The target is FAD assembly factor SdhE from Pseudomonadota.

Target sequence: MYSEEDIRRLTWQSRRGMWELDLLFVPFMENHFRDQSVEDQDRFVKLLDCEDQELFLWFMQREKPADPDMERAVTVVLDCVRASKV

Starting nanobody binder: EVQLVESGGGLVQAGGSLRLSCAASGFTSDTFLEGWYRQAPGKQRVVVASISDSGGLRYPDSVKGRFTISRDNAKNTVYLQMNSLKPEDTAVYYCAKILLLETGLSMHWGQGTQVTVSS

In silico complex, binder last:
Amino acid sequence: MYSEEDIRRLTWQSRRGMWELDLLFVPFMENHFRDQSVEDQDRFVKLLDCEDQELFLWFMQREKPADPDMERAVTVVLDCVRASKV
Amino acid sequence: EVQLVESGGGLVQAGGSLRLSCAASGFTSDTFLEGWYRQAPGKQRVVVASISDSGGLRYPDSVKGRFTISRDNAKNTVYLQMNSLKPEDTAVYYCAKILLLETGLSMHWGQGTQVTVSS
């Protein structure tokens, strides 16, 4: 269970040195994180601990995460961001 | 066939200005991000400006206030205005376009244009 303070902290953590990731993670935190199951919320928090270069390769679909939880988290983020585009 | 064509590079004295252009053609999917990157000899390619689908602009501190990205949607062209150029800005400049596909992000690059800033 994530409080509003937790969400503010995680939103700050979603801003990374790689701007391509910011455009995925910040809108996800702002618009979608609250609506996820606790299990998917936990997966995303774990995803934020991964290295930027590794994350980028996963979102480009050039590598597949070995951890199924990370694979699920990548898929959830992509699905949410795609659904938000007009 | 997706194409990005850069132009406007060249040799310029320190303190001078250049304007780079990136003409895009052949794209059939939604653009997620457009940007300019640069690569100096022996260094990694790094972003120097980006413009998102919604028009949001971002710059690293090293060029903020000197570089400006803009987009002309009618011409499908993205520009980089570079002012107050320094020798440290010498690099090959690449435009890039990131598409959001069903399978994830897809990154496309131009061939690059050389910018050389002499002291």

All structures and outcomes here are computed predictions, and none is measured.

Q: If the binder carried E to D at position 34 and E to T at position 102, would its predicted binding get stronger?

A: Yes, it is predicted to strengthen, and this design becomes the template, the running best that receives further mutations. In CDR3, T102 rests against target R82, replacing the glutamate's salt bridge and backbone hydrogen bond. Position 34 in CDR1 makes no stable contact either way, and binder V47 leaves target W19. These contacts do not explain the gain, and neither mutation can be credited alone.

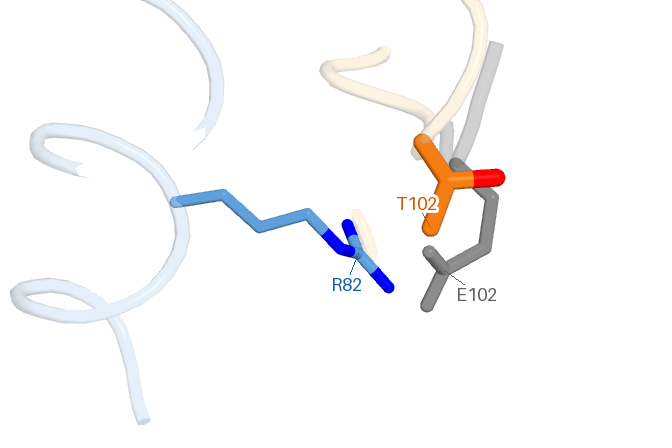
E to T at position 102 beside target R82, with the old side chain gray, the new one orange and target residues blue. In every panel, a dashed line is a polar contact in that particular model; the discussion ignores those that don't recur across predictions.

Q: Does G to L at position 104 compromise recognition of the target?

A: Yes, predicted recognition suffers, so glycine stays. This CDR3 residue only grazes target F59, Q61 and L78. The leucine variant cannot be placed reliably, perhaps because the loop needs glycine's small size or flexibility.

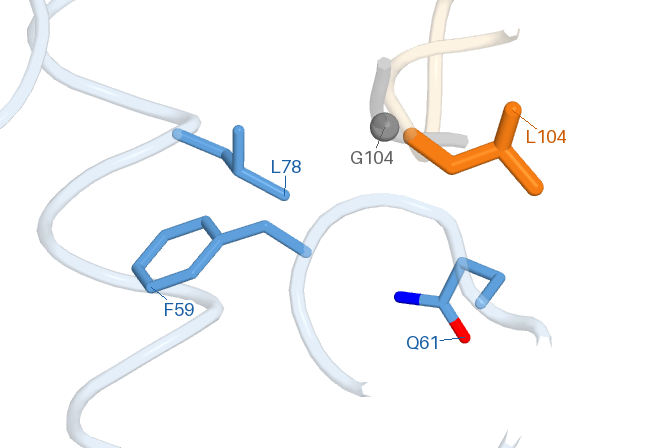
G to L at position 104, with target F59, Q61 and L78.

Q: Would L to I at position 105 disrupt binding?

A: Yes, modelled binding weakens, and leucine is kept. L105 in CDR3 lies against target F59 and M60, with a hydrogen bond between its backbone and that of F59. Isoleucine preserves these and also reaches target L24 and F56, so the contacts leave the loss unexplained.

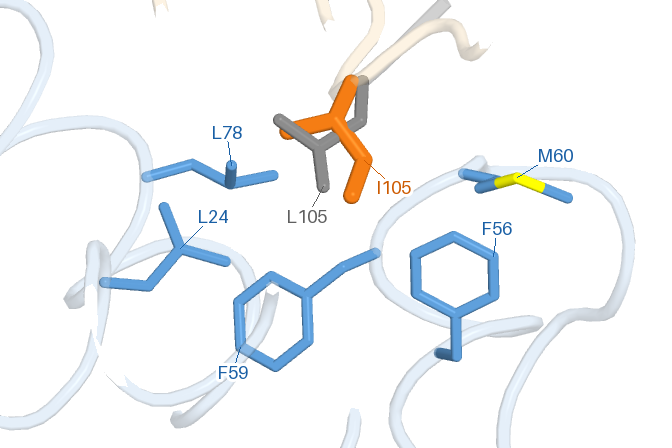
L to I at position 105, with target L24, F56, F59 and M60.

Q: Does S to V at position 50 gain or lose affinity compared with the template?

A: It loses predicted affinity and is dropped. S50 in CDR2 touches target W19, while valine touches both W19 and L23. Extra hydrophobic contact here is apparently not enough to help.

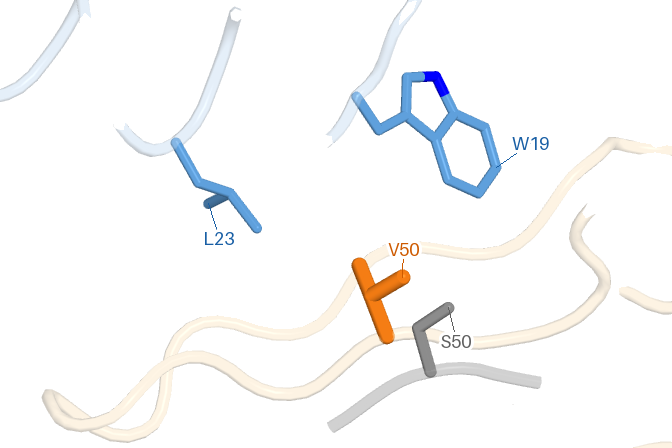
S to V at position 50, with target W19 and L23.

Q: Does L to E at position 100 enhance binding?

A: No, predicted binding falls sharply, and the template stands. L100 in CDR3 nestles against target V81, R82 and K85, whereas the glutamate variant has no dependable pose. Despite the nearby positive charges, this spot probably suits a nonpolar group that covers the valine and the hydrocarbon stems of arginine and lysine.

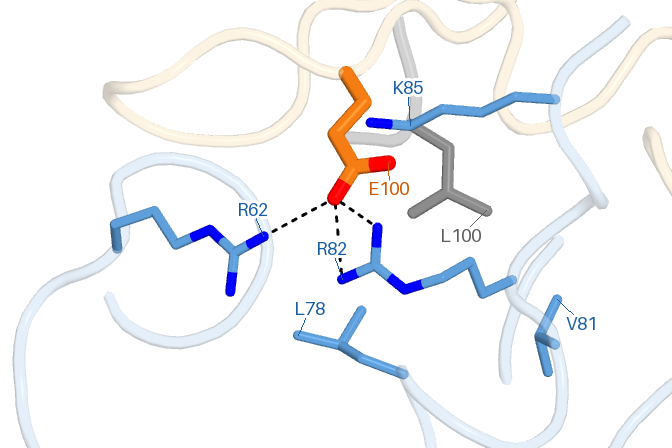
L to E at position 100, with target V81, R82 and K85.

Q: What is the binding consequence of L to V at position 105?

A: Greatly reduced binding is predicted, so leucine remains. The variant's placement is uncertain. Valine is one carbon shorter and branches next to the backbone, which may spoil the fit against target F59 and M60.

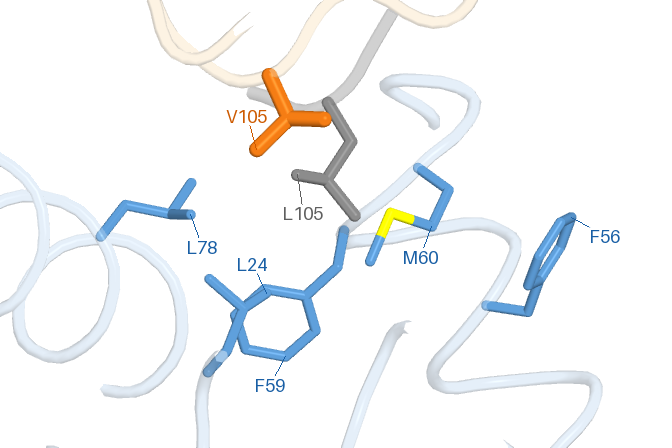
L to V at position 105, with target F59 and M60.

Q: If the binder carried S to R at position 50, would its binding get stronger?

A: Yes, it is predicted to get much stronger, and R50 enters the template. Arginine keeps serine's contact with target W19 and adds a salt bridge to target E20, the likely source of the gain. Elsewhere, binder L105 gains a backbone hydrogen bond to target Q61, while binder R58 loses its salt bridge to target D22.

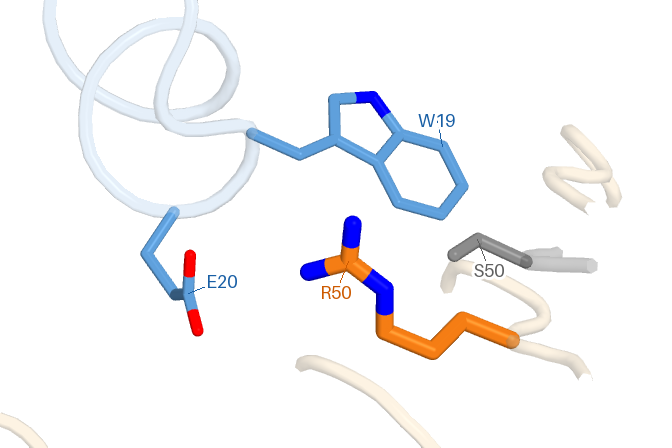
S to R at position 50, with target W19 and E20.

Q: Do R to S at position 50 and T to S at position 103 compromise recognition?

A: Yes, predicted recognition is badly compromised, and both are discarded. S50 still touches target W19 but cannot form the salt bridge to E20. In CDR3, S103 bonds to target Q61 through backbone in place of threonine's hydrogen bond, and binder L105 loses its own bond to Q61. The previous round suggests that removing arginine accounts for much of the damage.

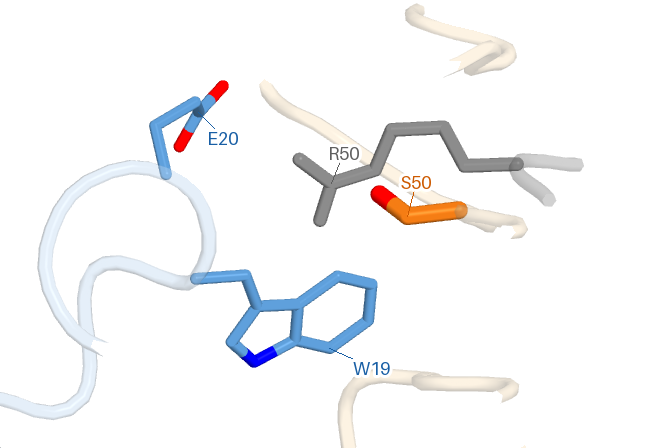
R to S at position 50, with target W19 and E20.

Q: Would G to Y at position 104 disrupt binding?

A: Yes, severe disruption is predicted, so glycine is retained. Tyrosine presses against target M60 and Q61 where glycine only skims the surface, but neighbouring binder L105 loses its backbone hydrogen bond to Q61. The bulky ring may distort the loop.

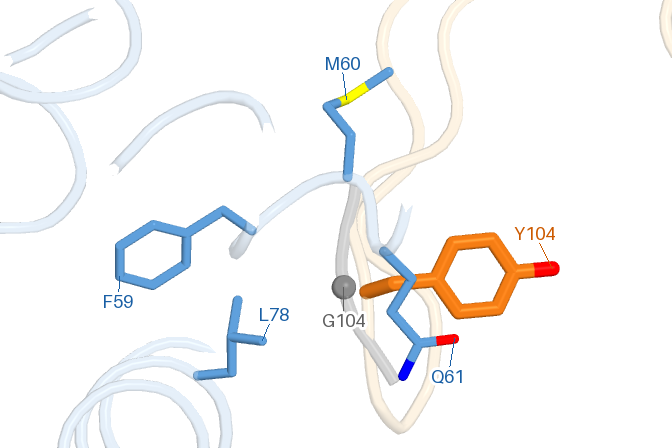
G to Y at position 104, with target M60 and Q61.

Q: With R50 in the template, does L to I at position 105 gain or lose affinity?

A: It loses much predicted affinity and is set aside. Isoleucine adds contacts with target L23, L24 and F56 but lacks leucine's bond to Q61. The binder shifts, and its F32 comes off target L23 and L24. The altered branching seems to unsettle the wider interface.

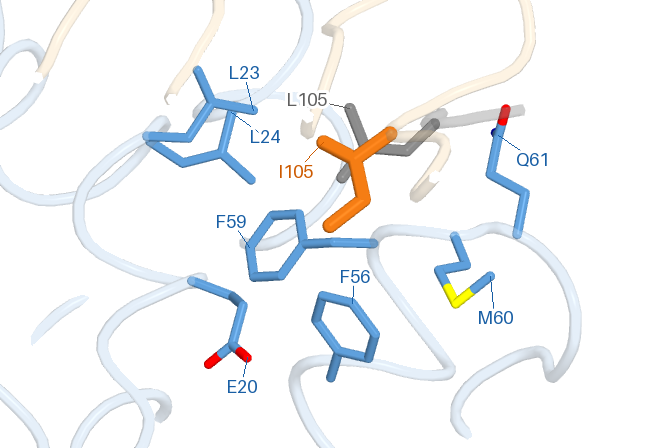
L to I at position 105, with target L23, L24, F56, F59 and M60.

Q: Does L to M at position 105 enhance binding?

A: No, computed binding drops steeply, leaving the template unchanged. No trustworthy pose emerges for comparison with leucine's hold on target F59, M60 and Q61. Methionine is also nonpolar, so leucine's shape probably matters.

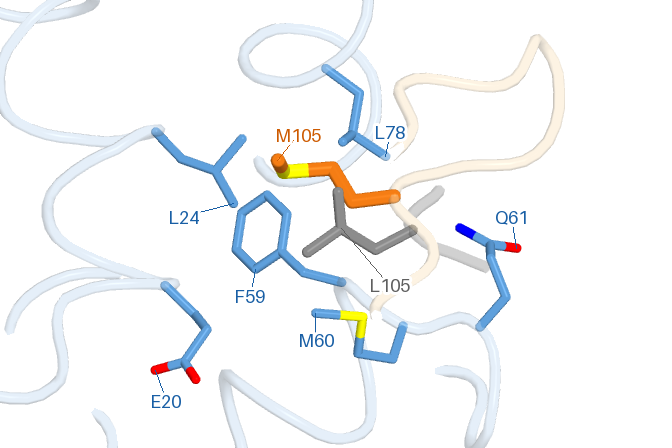
L to M at position 105, with target F59, M60 and Q61.

Q: What does L to E at position 101 mean for binding?

A: Enhanced binding is predicted, and E101 joins the template. Either residue at this CDR3 position merely brushes target R82, though glutamate may benefit from its positive charge without forming a salt bridge. Binder F32 also gains contact with target E20, and binder S52 with target L23.

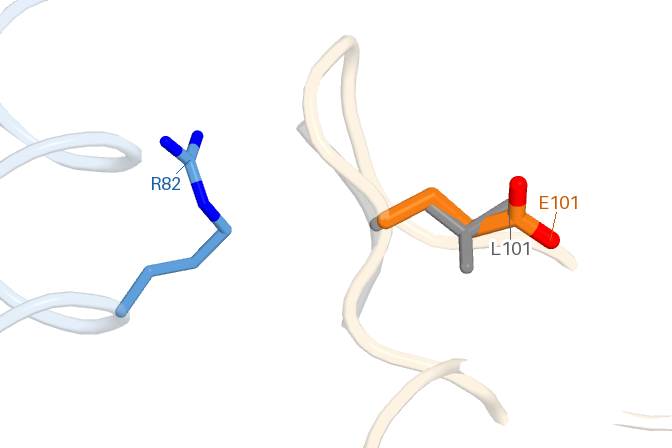
L to E at position 101, with target R82.

Q: If the binder carried G to Y at position 104 and M to Y at position 107, would its binding get stronger?

A: No, it is expected to weaken greatly, and neither mutation is kept. In CDR3, Y107 retains methionine's contact with target M60, reaches F56 and hydrogen-bonds to E20. Binder Y104 meets target M60 and Q61, and binder L105 again loses its Q61 bond. Since Y104 is harmful alone in an earlier round, the effect of Y107 remains unclear.

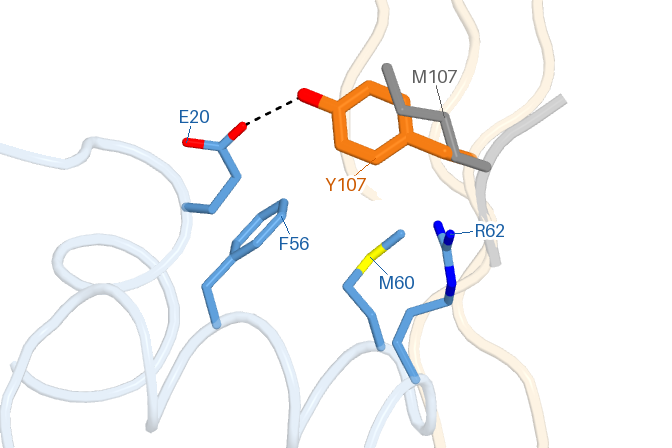
M to Y at position 107, with target E20, F56 and M60.

Q: Do F to R at position 32 and L to T at position 100 compromise recognition?

A: Yes, modelled recognition deteriorates greatly, so the template holds. F32 in CDR1 covers target E20, L23 and L24, whereas arginine hydrogen-bonds to target Q53 in a shifted pose. T100 gives up leucine's contacts with target V81, R82 and K85, and binder R50 loses its salt bridge. Removing two hydrophobic anchors probably dislodges the binder, though their shares cannot be separated.

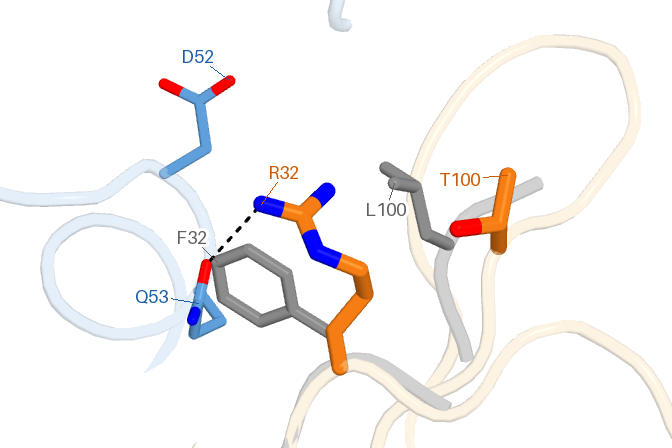
F to R at position 32 and L to T at position 100, with target D52 and Q53 and the old binder overlaid on the new pose.

Q: With E101 in the template, would G to Y at position 104 disrupt binding?

A: Yes, predicted binding declines, and glycine stays. Tyrosine again leans on target M60 and Q61 while binder L105 loses its bond to Q61. That recurring loss suggests the added packing comes at the expense of loop geometry.

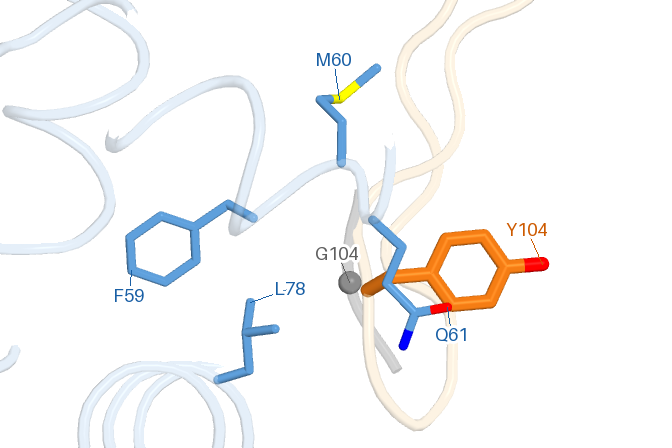
G to Y at position 104, with target F59, M60, Q61 and L78.

Q: Does the variant with R to Y at position 50 and S to L at position 52 gain or lose affinity?

A: It loses a great deal of predicted affinity and is not adopted. Y50 contacts target W19, E20 and L23, but offers E20 a hydrogen bond instead of a salt bridge. Also in CDR2, L52 keeps serine's contact with target L23 but not W19, and binder L33 parts from target W19 and E20. The missing charge is a plausible cause, although this round isolates neither mutation.

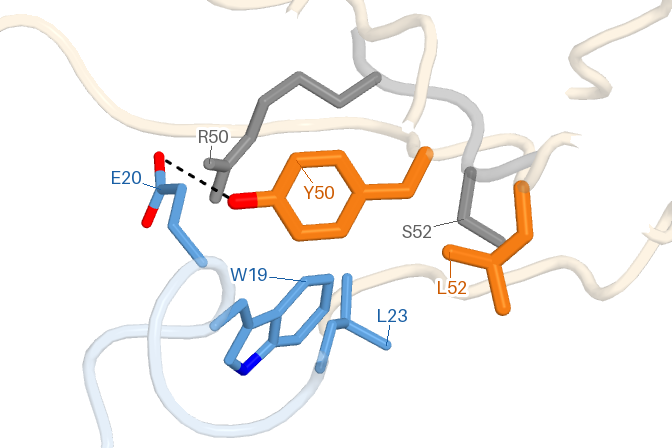
R to Y at position 50 and S to L at position 52, with target W19, E20 and L23.

The best design carries E to D at position 34, S to R at position 50, L to E at position 101 and E to T at position 102. Its interface is modelled with confidence, and it is predicted to bind far better than the start.

Final sequence: EVQLVESGGGLVQAGGSLRLSCAASGFTSDTFLDGWYRQAPGKQRVVVARISDSGGLRYPDSVKGRFTISRDNAKNTVYLQMNSLKPEDTAVYYCAKILLETTGLSMHWGQGTQVTVSS

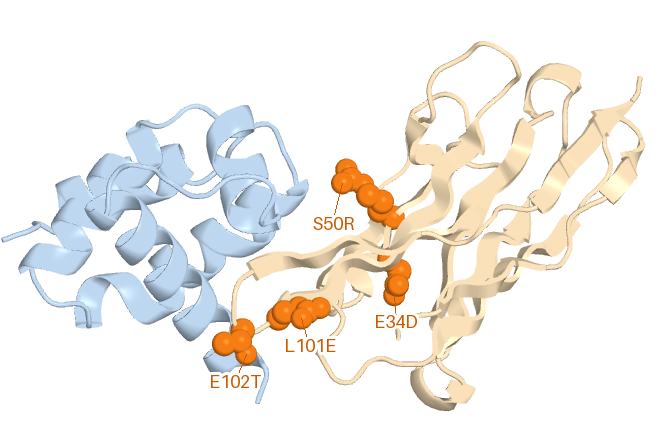
The final complex, with the target pale blue, the binder pale orange and the side chains that differ from the start as orange spheres.

Against SdhE, the predictions favor arginine at binder position 50, lying on target W19 and pairing with E20, while the binder's nonpolar F32 and L33 cover the helical surface around target L23. In CDR3, they favor leucine at 100 against target V81, R82 and K85, glutamate at 101 near R82, and glycine at 104. Position 105 does best with leucine, fitted against target F59 and M60 with backbone hydrogen bonds to F59 and Q61. Binder D34 and T102 are supported only as a pair.

The predictions argue against bulk at binder position 104, against isoleucine, valine or methionine at 105, against glutamate at 100 or polar replacements at 32 and 100 together, and against giving up the positive charge at 50, even in exchange for more contacts.